# Reading a nanobody interface on the G protein subunit gpa-13

The target was guanine nucleotide-binding protein alpha-13 subunit (gpa-13) from the nematode Caenorhabditis briggsae. The site was a patch of helices, loops and a short stretch of strand, rich in acidic side chains with a few hydrophobic ones among them.

Target sequence: GCNSSSLNKLQVPEVRASRSNTPASQKSSDQSYSHIRLLLLGSAESGKTTVLEQVRLLYKQHFTESEYFHRRAFIYHNIFKCIKSLCRAMKMSDIGFADPINMGRSQSIIADEENHYGIFSKELAEKIKCIWADKSMQSLYARRSQFNLNDSAAYFLNNLDKINTLDYKPSDRDLIMAYVPTCGVQNVIFTASNQSFQLFDIGGQKIDRRKWATQYEGIDAIFFCLAISEYDQKMNEDMVTNRLDDALKLLETISEEPMFATTPIYLFLNEIDVFCEKLDVIPLSNYRKDFPGGDQDDALDFMENLAVAALGKRDKSLYRVYRCIAIDTQMMAELLSTVFKDIMKRKR

The binder was a 127-residue nanobody with three variable loops, CDR1, CDR2 and CDR3.

Starting sequence: EVQLVESGGGVVQPGGSLRLSCAASGFVFKWFAMYWYRQAAGIERELIASISSLGRTNYVDSVKGRFTISRDNSENTMYLQMNSLRAEDTGLYYCARAPSGTSKTAWQLSPSEYQWWGQGTLVTVSS

Each candidate was made from the running best and compared with it. Residues are numbered sequentially along each chain, not by an antibody scheme. All structures and binding changes here were predicted by computation, and none was observed in an experiment.

## CDR1 and CDR3 against a target helix

The first candidate carried F32V in CDR1, where the binder's Phe32 rested against Met331 on a target helix. The mutation was predicted to diminish binding sharply. The nanobody could no longer be placed reliably on the target. Valine is short and branched, and probably could not replace the broad surface that an aromatic ring offers a methionine.

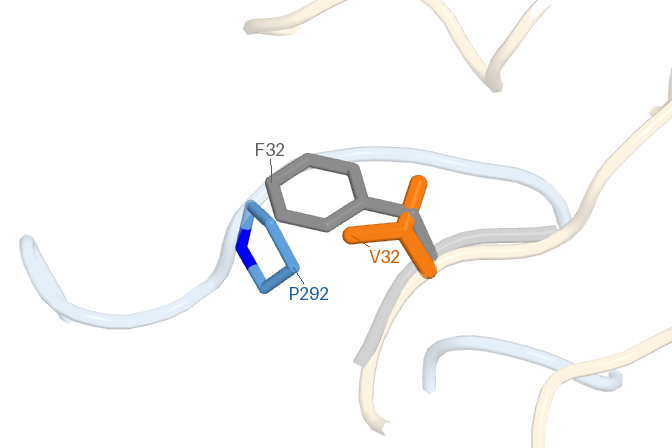
F32V near target Pro292, with the old binder laid onto the new pose, the old side chain in gray, the new one in orange and the target in blue. Here and below, any dashes link polar atoms that lie close in one sampled model; a bond that most other predictions lack is treated as absent in the text.

F32H put a different ring in place of the same phenylalanine beside target Met331. By the score, it was far inferior to the start. Again the binding arrangement was uncertain. Histidine is aromatic but smaller and more polar, which suggested that a flat ring alone was not enough.

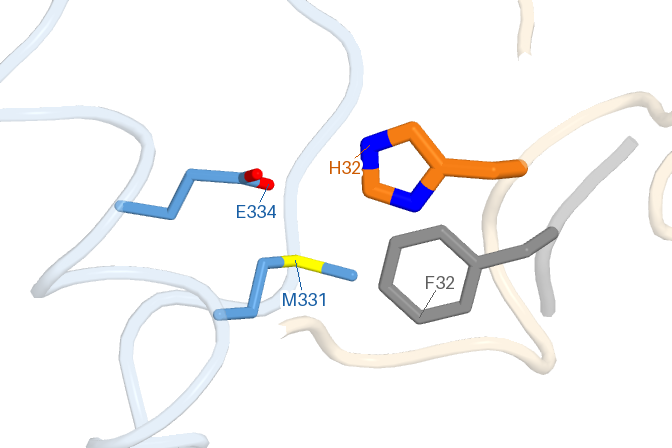
F32H with target Met331 and Glu334.

In CDR3, R97K replaced an arginine that formed a salt bridge with target Glu334. Predicted binding was essentially unchanged, and the start remained the running best. Lysine kept the bridge, while other contacts shifted: the binder's Ser100, for example, moved its hydrogen bonding from target Met331 to Glu334. Either positive side chain seemed able to serve.

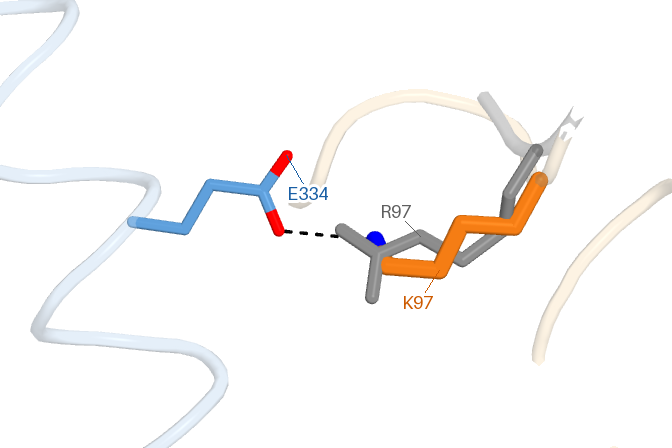
R97K with target Glu334.

F32Y added a hydroxyl to the binder ring that lay against target Met331. This was predicted to boost binding greatly, and the candidate became the running best. Tyr32 leaned on the same methionine and gained no new partner, so the contacts did not explain the size of the gain. Unlike valine and histidine, however, tyrosine preserved the six-membered ring.

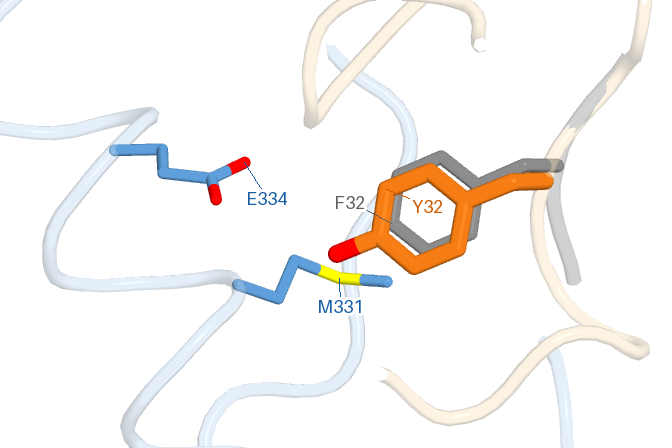
F32Y with target Met331 and Glu334.

## CDR3 along the strand and neighboring helices

K104H/W116Y changed two CDR3 residues. Lys104 only grazed target Glu304, while Trp116 lay against target Glu334. The pair came out about level by the score and was not kept. His104 made glancing contact with target Asp297, Leu300 and Arg323, and Tyr116 added a hydrogen bond to Glu334. Elsewhere, the binder's Leu54 lost contact with Asp297. The effects may have been small, or may have canceled.

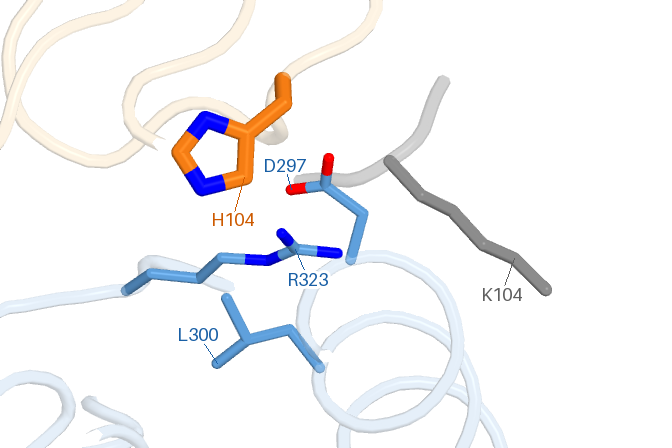
K104H with target Asp297, Leu300 and Arg323, the old binder laid onto the new pose.

Next came S103V/K104N. The binder's Ser103 sat loosely by target Glu304, Val321 and Arg323, with Lys104 just reaching Glu304. Predicted binding hardly moved, leaving the running best in place. Yet Val103 nestled against target Glu304, Val321 and Tyr322, and Asn104 formed hydrogen bonds with target Asp297, Asp301 and Arg323. Polar groups must give up water to bond with each other, which may be why the extra contacts brought no net benefit.

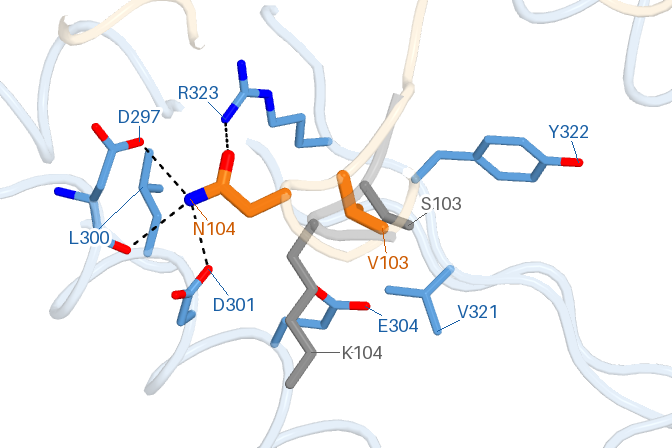
S103V/K104N with target Asp297, Leu300, Asp301, Glu304 and the strand from Val321 to Arg323.

S103R put a long, charged side chain in place of that serine and its light contacts with the target's Glu304 and strand. The candidate was far inferior by the score. Arg103 found a salt bridge with target Asp297, but also pressed against the positive target Arg323, and the binder's Ser100 lost its packing with target Met331 and Leu335. Charge repulsion and bulk probably outweighed the new bridge.

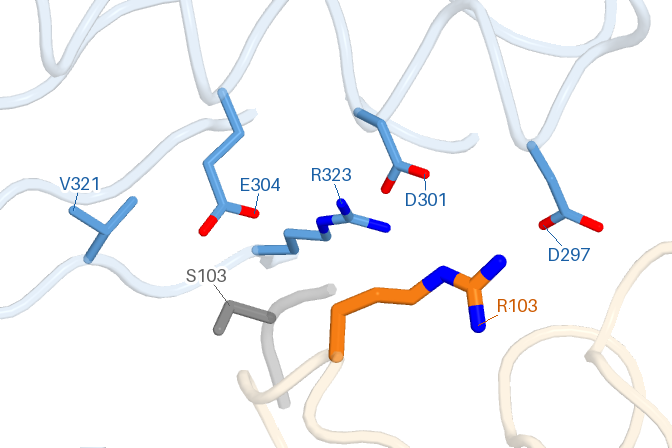
S103R with target Asp297, Asp301, Glu304, Val321 and Arg323.

S103T/W116Y altered the same loosely held serine along with the tryptophan beside target Glu334. The combination was predicted to boost binding and became the running best. Thr103 hydrogen-bonded to target Glu304 and fitted against Val321 and Arg323, while Tyr116 hydrogen-bonded to target Gln330 and Glu334. The binder's Lys30 also gained a salt bridge with target Glu277. Threonine offers both a hydroxyl and a methyl group, plausibly suiting this mixed surface, though neither mutation was tested alone.

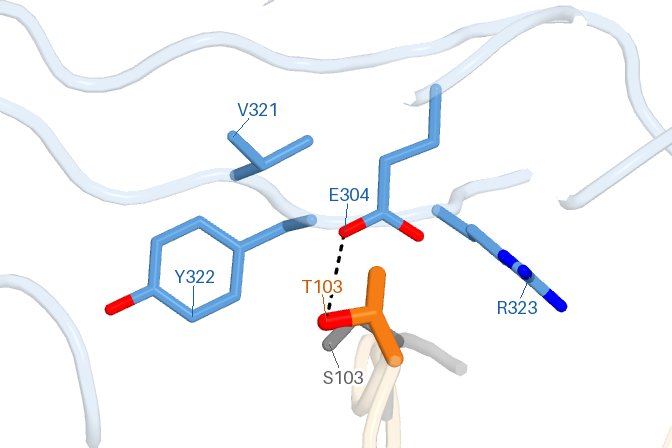
S103T with target Glu304, Val321, Tyr322 and Arg323.

Y116L then exchanged the tyrosine bonded to target Gln330 and Glu334 for leucine. There was little difference by the score, and Tyr116 stayed. Leu116 had no lasting contact with the target, and the Lys30 bridge disappeared, while the binder's Gln115 gained a hydrogen bond to target Thr338. The tyrosine's bonds thus looked dispensable, hinting that Thr103 had mattered more in the preceding pair.

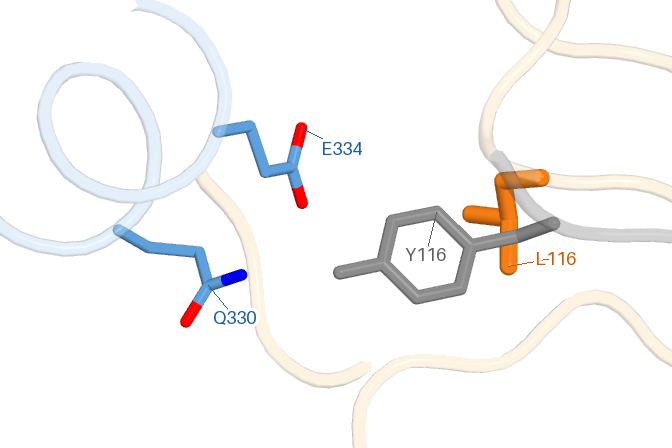
Y116L with target Gln330 and Glu334.

## CDR2 and CDR1 among the aspartates

R56A shortened a CDR2 arginine that formed salt bridges with target Asp295, Asp297 and Asp298. The change was predicted to diminish binding severely, and no dependable pose emerged. Alanine has neither the reach nor the charge to engage that acidic cluster, so the mutation likely removed an anchor.

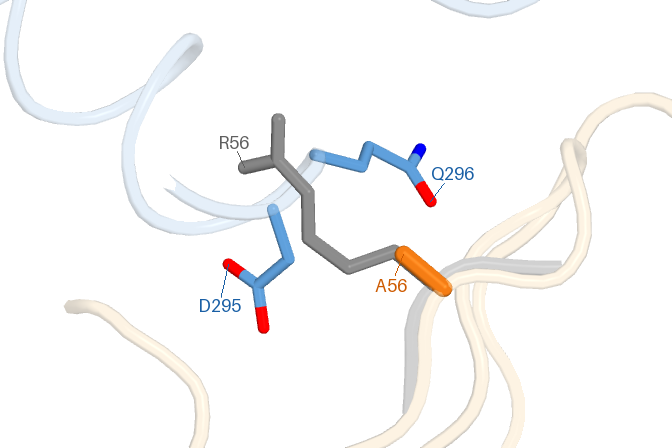
R56A with target Asp295 and Gln296, the old binder laid onto the new pose.

V28T/L54G spanned two loops. Val28 in CDR1 brushed target Asp328, and Leu54 in CDR2 lay against target Asp295 and Gln296. Slightly superior by the score, this candidate became the running best. Thr28 hydrogen-bonded to Asp328, and although Gly54 scarcely met Gln296, the binder's Ser53 now bonded to it. Removing greasy groups from polar surroundings may have helped, but the two contributions could not be separated.

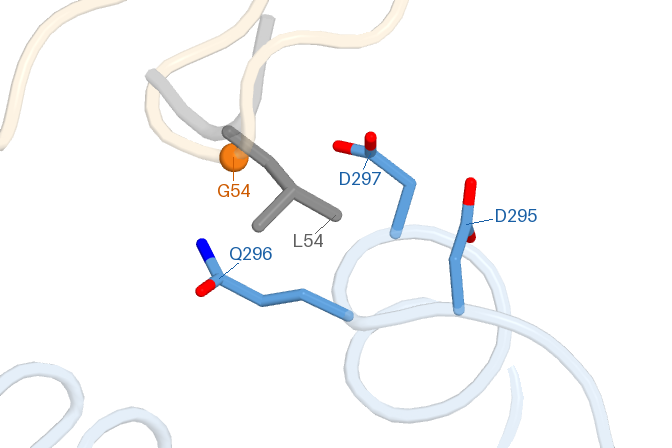
L54G with target Asp295, Gln296 and Asp297.

## CDR1 and CDR3 at the glutamates and strand edge

In K30Y/G101Y, tyrosines replaced the binder's Lys30, which paired with target Glu277, and Gly101, whose backbone hydrogen-bonded to that of target Arg323. Together they were predicted to diminish binding greatly. Tyr101 kept the backbone bond and reached target Tyr322, Glu334, Leu335 and Thr338. Tyr30 traded the salt bridge for a hydrogen bond to target Gln296, and the binder's Thr28 and Ser53 lost their hydrogen bonds. A large ring in place of glycine may have strained CDR3 or shifted the other loops.

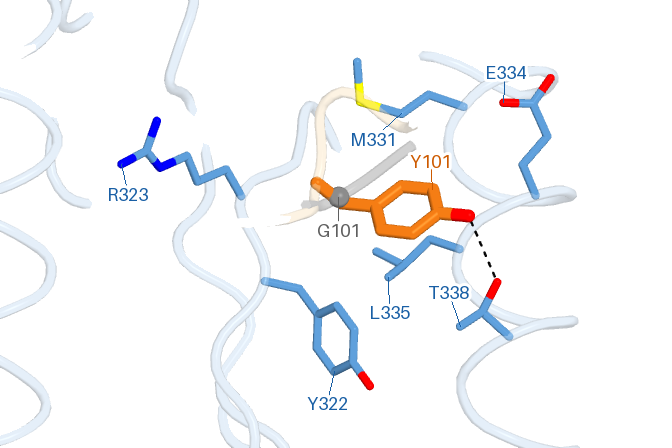
G101Y with target Tyr322, Arg323, Met331, Glu334, Leu335 and Thr338.

K30Y/Q115N again replaced the lysine paired with target Glu277, and also shortened the CDR3 glutamine resting on target Glu334. The result was slightly inferior by the score. Tyr30 only skimmed target Gln296, as Asn115 did Glu334, and the binder's Trp31 lost contact with target Cys276 and Glu277. These losses could account for the modest decline. Since both candidates shared K30Y, the earlier, larger drop probably owed more to G101Y.

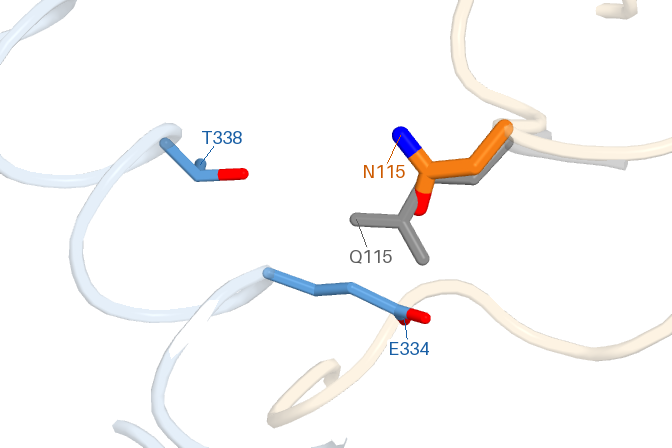
Q115N with target Glu334 and Thr338.

R97K was tried again, now on a running best whose Arg97 still formed its salt bridge with target Glu334. Predicted binding held steady, and the arginine was retained. Lysine preserved the bridge, and the binder's Ser100 gained contact with target Leu335. As before, the shape of the positive side chain seemed to matter little.

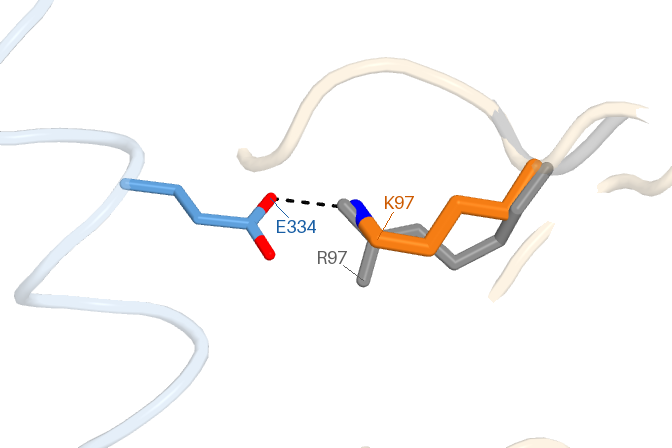
R97K beside target Glu334.

## The whole interface

The best design overall carried V28T/F32Y/L54G/S103T/W116Y. It was far superior to the start by the score, and its interface was predicted with confidence.

Final sequence: EVQLVESGGGVVQPGGSLRLSCAASGFTFKWYAMYWYRQAAGIERELIASISSGGRTNYVDSVKGRFTISRDNSENTMYLQMNSLRAEDTGLYYCARAPSGTTKTAWQLSPSEYQYWGQGTLVTVSS

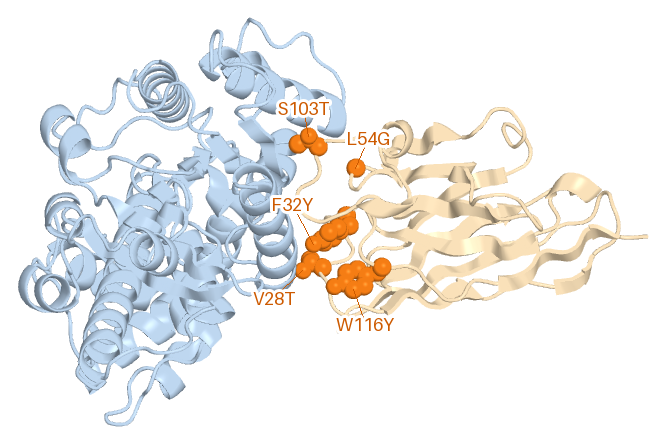
The final complex, with the target in pale blue, the binder in pale orange and the side chains that differ from the start as orange spheres.

The predictions most clearly favored two binder features: a six-membered aromatic ring at position 32 against target Met331, preferably tyrosine, and arginine at 56 facing target Asp295, Asp297 and Asp298. Along the target strand they favored compact residues, with glycine at 101 and threonine at 103, although that evidence came from paired mutations. The binder's Trp31 covered target Asp273, Cys276, Glu277 and Ile325, but was never varied.

Other binder positions looked more forgiving. Arginine or lysine served at 97 opposite target Glu334, and position 116 tolerated leucine. Threonine at 28 with glycine at 54 gave a small predicted advantage, as did keeping Lys30 with Gln115. The choices to avoid were valine or histidine at 32, alanine at 56, probably a bulky ring at 101, and arginine at 103, where this largely acidic site presented a positive charge of its own.